Researcher: A tryptophan on a helix stands out at this site, beside a stretch of strands and loops. The target is a contact-dependent growth inhibition system immunity protein from Snodgrassella, and the binder is a nanobody, numbered sequentially rather than by an antibody scheme.

Target: MLKIFKALASKDKEPKTKRCNLYILPDNSFIIQGFFYENYSPGFVHSHVRARISEELIPVLLGELVLTITNTTKFIDLKEWAKDHDSYSKAFLSFAGYKNFRRLEKETACVIIKLANNVITITPTEYDRKDGGFSHLVDKEVMCSPDAESIYEHLIPLLKRSNYEHLAS

Starting binder: QVQLVESGGGLVQPGGSLRLSCAASGRRFSKYDMNWVRQPPGKGLEWVSGINGKGDITTYADSVEGRFTIIRDNDKKMVYLQMTSLKTEDTAVYYCARTTGDGHMRPYEGQGTQVTVSS

Predicted starting complex, target first:
């Protein structure tokens, strides 16, 4: 009885790893996209939590929004997601102003922010021209403390579109 | 762009078995989580199963758990779906799909393979 009760209660716990993506758009606005989490594949999937921030508000709001949205990460209801997984990604695309991910990937940059064990990990990505899609640049990943100021300071080098090869020309 | 080629579909009676294959062309195959998704007639895509890049963690939709097995071979750049105890509800076009680093699962990178379960 106690083991069964503990197992049921454990389904209400928050994930050990939390995540958001930061997208840098052609107009230099930013989208912070939240996630649901599953410990196994598919792993992280887009949630309904997101915000768009204009360039002029980046110094004021970016660190706080990234931290706040990352912390909204909850376990996924995989049964419901499996039935309608496309709608989660399509809602993000519509919010971002894109018809498909191929176009979004060619025109934006993506930075991965994870929170685990009280540490923020910030991982830039590159667009894979040959295969398509974003890939982690694990060798350029940095870590920082989980507060808004530290997050913003470590994101600063990653905020310009000209820093990304597929956007530089 | 990565190409995925699904095969192994066909017509089978309820209770039968099929093994689907997915051949991938991308140079970073082992870096991607791979998935099977399916599209029943007149319906949207439904996620079926996933396997991480290393191949040691698998997940299944409730509707297929215990009946389907996902396997990958990173050396051959292959993903398989072993299907047993097939039901008419399993009738669909099946696609393999990778999840890229941004967390987006990418359906329709292949043509799919038709599975029809009919008595």
């Amino acid at each position: 009885m106690l083991k069964i009760f503990k197992a049921l209660a454990s389904k209400d716990k928050e994930p050990k790893t939390k995540r958001c993506n930061l997208y840098i758009l052609p107009d230099n606005s930013f989208i912070i996209q939240g996630f649901f989490y599953e410990n196994y594949s598919p792993g992280f999937v887009h949630s309904h939590v997101r915000a768009r921030i204009s360039e002029e508000l980046i110094p004021v709001l970016l660190g706080e929004l990234v931290l706040t949205i990352t912390n909204t990460t909850k376990f996924i209801d995989l049964k419901e997601w499996a039935k309608d997984h496309d709608s989660y990604s399509k809602a993000f695309l519509s919010f971002a102003g894109y018809k498909n991910f191929r176009r979004l990937e060619k025109e934006t940059a993506c930075v991965i922010i994870k929170l685990a064990n009280n540490v923020i990990t910030i991982t830039p990505t590159e667009y894979d021209r040959k295969d398509g899609g974003f890939s982690h640049l694990v060798d350029k990943e940095v870590m920082c403390s989980p507060d808004a100021e530290s997050i913003y300071e470590h994101l600063i080098p990653l905020l310009k579109r000209s820093n990304y090869e597929h956007l530089a020309s | 762009q990565v190409q995925l080629v699904e095969s192994g579909g066909g017509l089978v009676q309820p209770g039968g078995s099929l093994r689907l294959s997915c051949a991938a062309s991308g140079r970073r195959f082992s870096k991607y989580d791979m998935n099977w998704v399916r599209q029943p007639p007149g319906k949207g895509l439904e996620w079926v199963s996933g396997i991480n890049g290393k191949g040691d963690i698998t997940t299944y939709a409730d509707s297929v758990e215990g009946r389907f097995t996902i396997i990958r071979d990173n050396d051959k750049k292959m993903v398989y779906l072993q299907m047993t105890s097939l039901k008419t509800e399993d009738t669909a076009v099946y696609y393999c799909a990778r999840t890229t680093g941004d967390g987006h699962m990418r359906p329709y990178e292949g043509q799919g393979t038709q599975v029809t379960v009919s008595s």

Modeller: The structures and binding effects here are plausible, but all are computed, not measured. Each design alters the best binder so far, called the reference.

Researcher: The first design has T to V at position 59 and G to Y at position 101. Binder T59 hydrogen-bonds to target S41, and G101's backbone to target R19, F134 and H136. Do these swaps damage the interface?

Modeller: Yes, predicted binding suffers, and no reliable pose emerges. Valine lacks threonine's hydroxyl and tyrosine adds bulk, so either could be responsible.

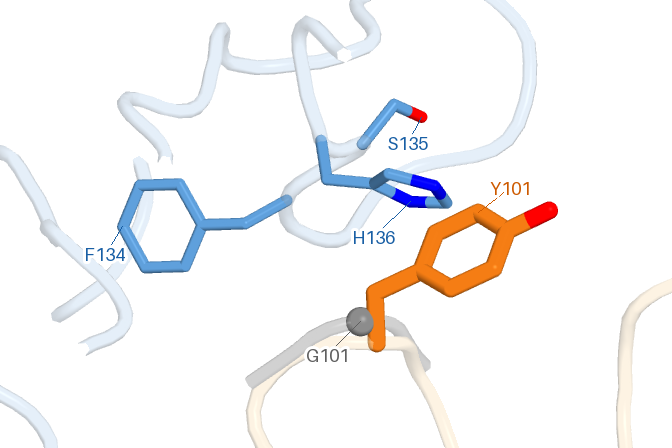
G to Y at position 101, old side chain gray and new orange, with target F134, S135 and H136 in blue. Here and below, any dashes link polar atoms that lie close in one sampled model; some don't hold up in repeat predictions, and the text doesn't count them.

Researcher: Binder R28 forms a salt bridge with target E126 and a hydrogen bond with S135. Does R to K at position 28 favour binding or disfavour it?

Modeller: Neither, the predictions suggest, so the reference stays. Lysine pairs with target E126 and D128, which may offset losing the S135 bond.

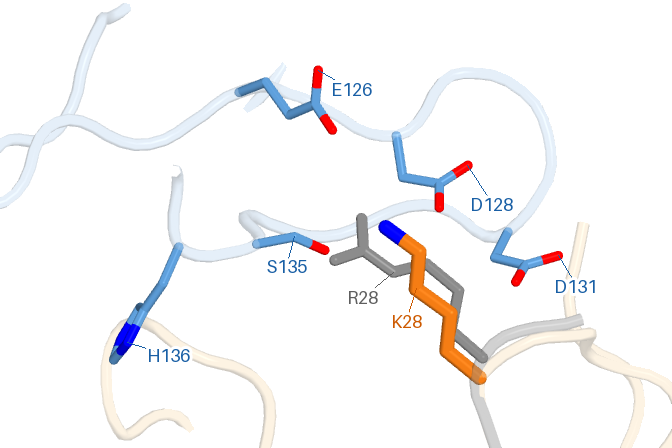
R to K at position 28, with target E126, D128 and S135.

Researcher: Binder I57 rests against target Y40. Is I to K at position 57 likely to strengthen binding?

Modeller: Yes, that is the prediction, and this becomes the reference. Lysine still lies against Y40, while binder I51 gains a backbone bond to target S41 and binder D102 loses one to R19. These contacts don't clearly explain the gain.

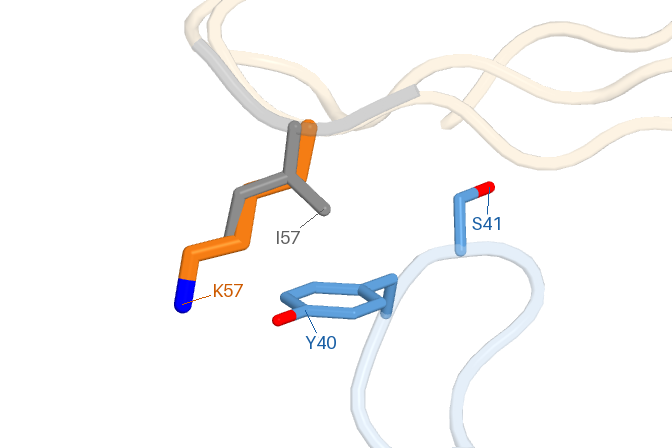
I to K at position 57, with target Y40 and S41.

Researcher: At that same contact with Y40, does K to Y at position 57 give the target a stronger partner?

Modeller: No, a weaker one is predicted, so lysine stays. Tyrosine also meets Y40, but both backbone changes reverse. Touching Y40 apparently isn't what separates these residues.

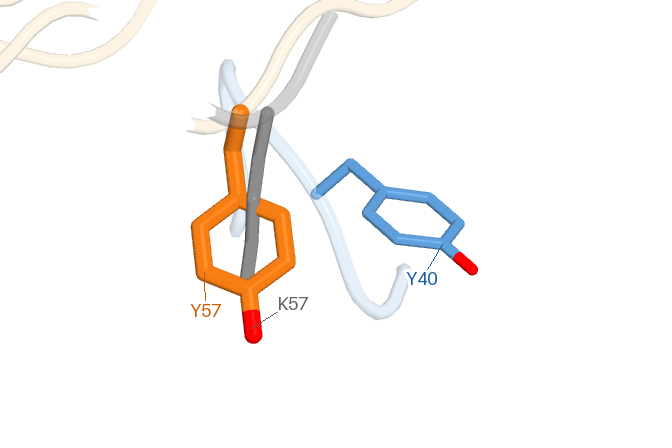
K to Y at position 57, with target Y40.

Researcher: Binder D102 lies against target F134, near the like-charged E105, and its backbone bonds to N21 and H46. Does D to W at position 102 harm the interface?

Modeller: Yes, predicted binding suffers greatly, with no dependable pose. The large ring probably doesn't fit, outweighing any relief of charge repulsion.

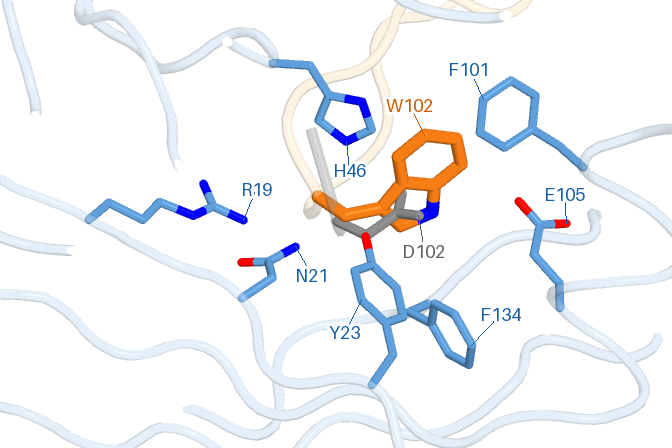
D to W at position 102, with target N21, H46, E105 and F134.

Researcher: Binder G50 only grazes target S41. Does G to N at position 50 help or hinder?

Modeller: Neither, as modelled, so glycine stays. Asparagine hydrogen-bonds to S41 and contacts P42, but binder I51 loses its bond to S41, perhaps an even trade.

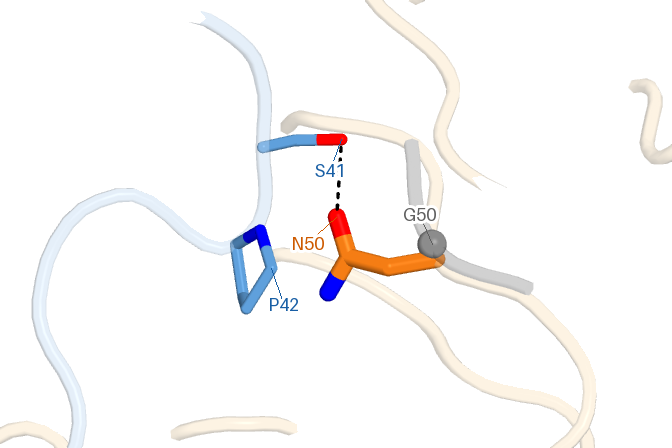
G to N at position 50, with target S41 and P42.

Researcher: Binder G101 holds target R19, F134 and H136 through its backbone. Should G to L at position 101 strengthen binding?

Modeller: No, it is predicted to weaken it severely, leaving no trustworthy pose. Those backbone bonds probably need a close approach or a bend that a bulky side chain prevents.

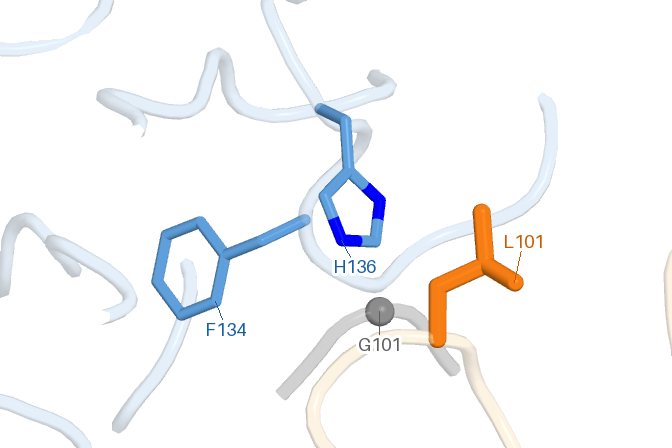
G to L at position 101, with target F134 and H136.

Researcher: Binder D33 scarcely reaches target S41 and P42. Does D to K at position 33 make a stronger partner?

Modeller: No, a weaker one by prediction. Lysine gains a salt bridge to target E38 and a hydrogen bond to S41, but binder K57 leaves Y40, and binder I51 and T59 lose their bonds to S41. The new contacts seem to cost more than they bring.

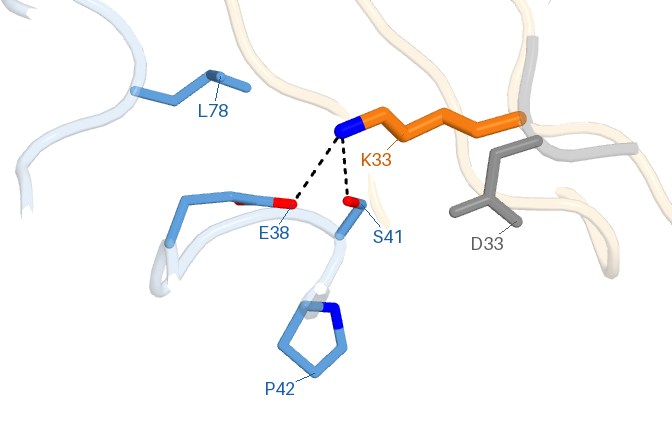
D to K at position 33, with target E38, S41 and P42.

Researcher: Binder T100 sits against target G133. Does T to R at position 100 damage the interface?

Modeller: Yes, modelled binding falls sharply, and the binder can't be placed with confidence. There is probably too little room for arginine so near the target's backbone.

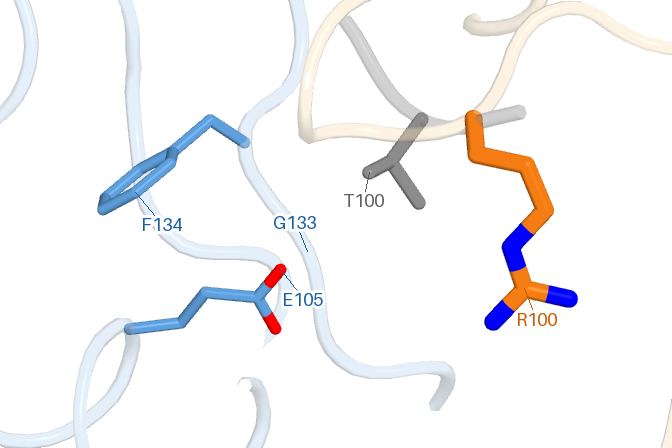
T to R at position 100, with target E105, G133 and F134.

Researcher: Binder H104 hydrogen-bonds to target S89 and leans on target F101. Does H to F at position 104 favour binding or disfavour it?

Modeller: It favours predicted binding and joins the reference. Phenylalanine nestles among target H46, F92 and F101, an aromatic pocket that likely prefers a nonpolar ring. Binder D102 also regains its bond to R19.

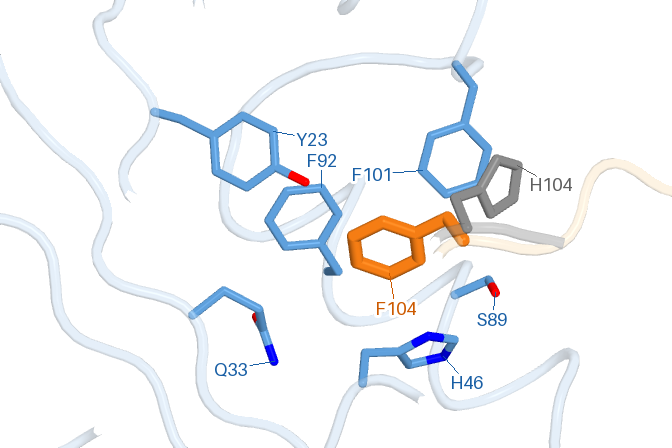
H to F at position 104, with target H46, S89, F92 and F101.

Researcher: Next come R to Y at position 28 and F to Y at position 104. Binder R28 now engages target E126, D128, D131 and S135, while F104 occupies that pocket. Is binding likely to strengthen?

Modeller: No, the pair is predicted to be neutral, and neither is kept. Binder Y28 just brushes D128 and D131, and Y104 contacts target S89 and F101. The sparser contacts don't explain why the design holds level.

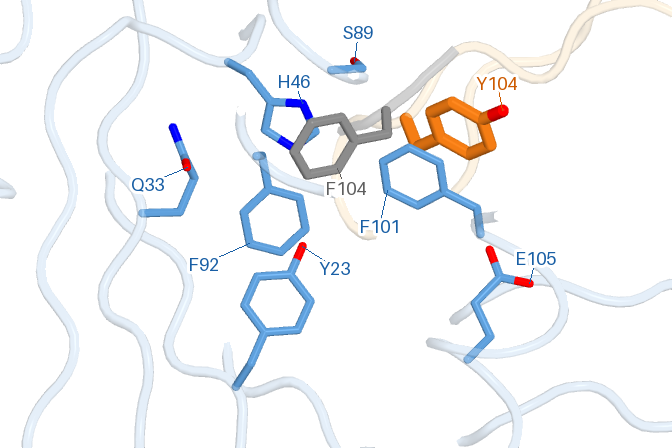
F to Y at position 104, with target H46, S89, F92 and F101.

Researcher: Take R to T at position 28 with Y to R at position 32. Binder R28 has those same partners, and Y32 hardly meets target D128, D131 and G132. Does the target get a stronger partner?

Modeller: Yes, a stronger one is predicted, and both swaps enter the reference. Threonine fits against D128 and hydrogen-bonds to D131, while arginine bonds to S135 and the backbone of G132 and F134. This network may outweigh the lost salt bridges, though neither swap can be credited alone.

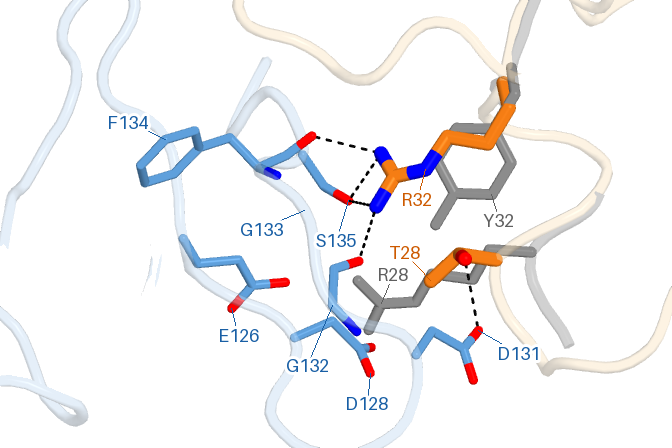
R to T at position 28 and Y to R at position 32, with target D128, D131, G132, F134 and S135.

Researcher: Binder M105 touches target H85. Does M to I at position 105 hurt the interface?

Modeller: No, predicted binding benefits, making this the reference. Isoleucine settles against target W81, the helix tryptophan, whose broad ring may suit a compact, branched side chain.

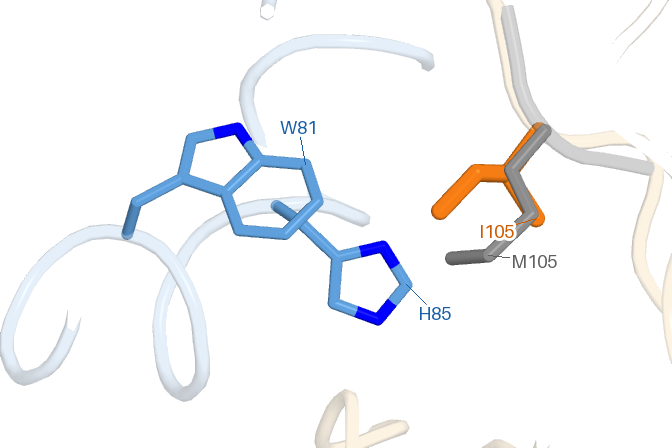
M to I at position 105, with target W81 and H85.

Researcher: Binder I105 meets W81, and R106 lies along target F101 with a salt bridge to E105. Do I to L at position 105 and R to Q at position 106 together favour binding or disfavour it?

Modeller: They strongly disfavour it in the predictions. Leucine contacts W81 and H85, while glutamine makes just a hydrogen bond to E105. Losing the positive charge is a plausible cause, but the effects can't be separated here.

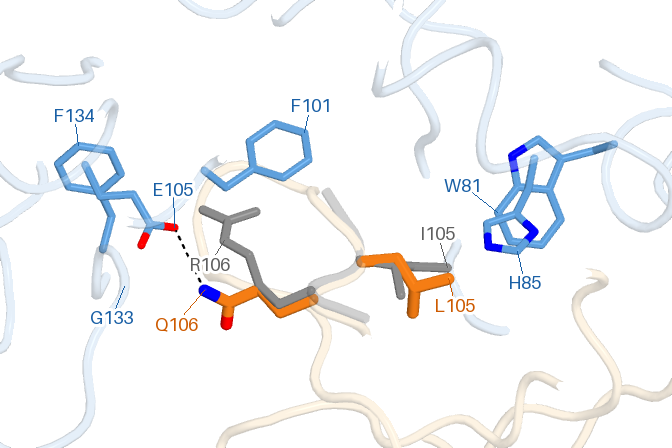
I to L at position 105 and R to Q at position 106, with target W81, H85, F101 and E105.

Researcher: Binder N52 makes only glancing contact with target S41. Is N to Y at position 52 likely to strengthen binding?

Modeller: No, it is expected to weaken it. Tyrosine makes fuller contact with S41, which leaves the loss unexplained.

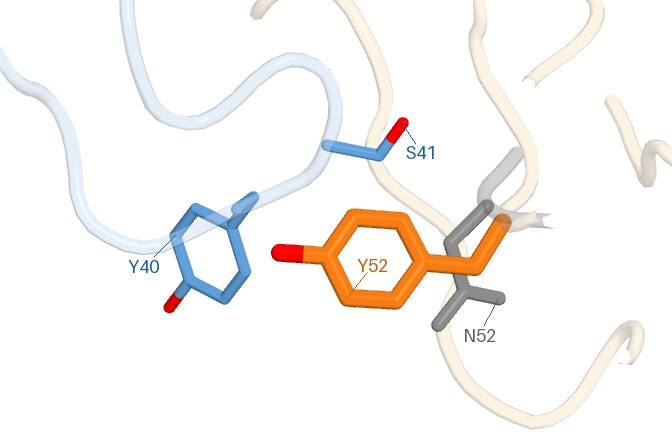
N to Y at position 52, with target Y40 and S41.

Researcher: Binder R106 still engages target F101 and E105. Does R to N at position 106 make a stronger partner?

Modeller: No, a far weaker one is predicted. Asparagine loses the salt bridge and hardly reaches F101, and binder D102 ends up near target E105, as it does with glutamine. Arginine likely supplies both reach and a positive charge between these acids.

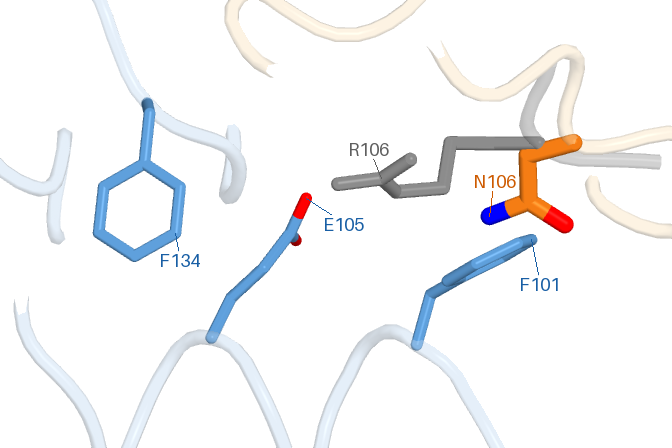
R to N at position 106, with target F101, E105 and F134.

Researcher: Which design is best overall?

Modeller: The one carrying T28, R32, K57, F104 and I105. Its predicted binding is far better than the start's, and its interface is modelled with confidence.

Final binder: QVQLVESGGGLVQPGGSLRLSCAASGRTFSKRDMNWVRQPPGKGLEWVSGINGKGDKTTYADSVEGRFTIIRDNDKKMVYLQMTSLKTEDTAVYYCARTTGDGFIRPYEGQGTQVTVSS

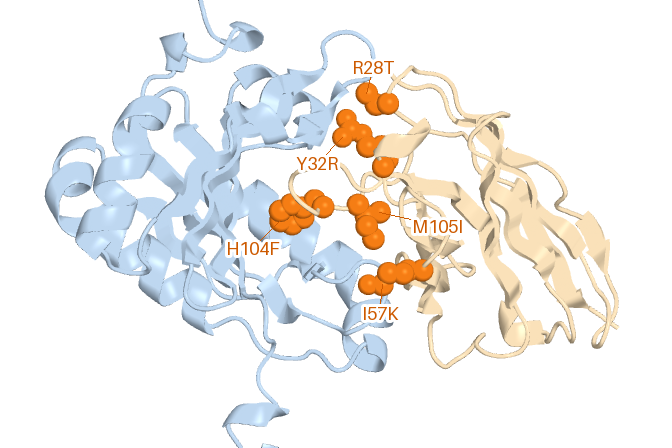
The final complex, target pale blue and binder pale orange, with side chains that differ from the start as orange spheres.

Researcher: What does this target want from a binder?

Modeller: The predictions favour compact residues at binder positions 100 to 102, especially glycine at 101, letting the backbone bond to target R19, N21, F134 and H136. Further along, they favour phenylalanine at 104 in the aromatic pocket, isoleucine at 105 against target W81, and arginine at 106 beside target E105. Threonine at 28 and arginine at 32, taken together, supply hydrogen bonds along target D131 to S135. Lysine is preferred at 57, for unclear reasons. Binder W47 on the helix and Q1, V2, R27 and R98 around target D131 also carry contacts, though no swap tests them.

The predictions argue against bulk at 100 to 102 and a shorter, neutral residue at 106. They also give no reward for enlarging binder residues 33, 50 or 52 toward target S41, where added contact leaves modelled binding level or worse.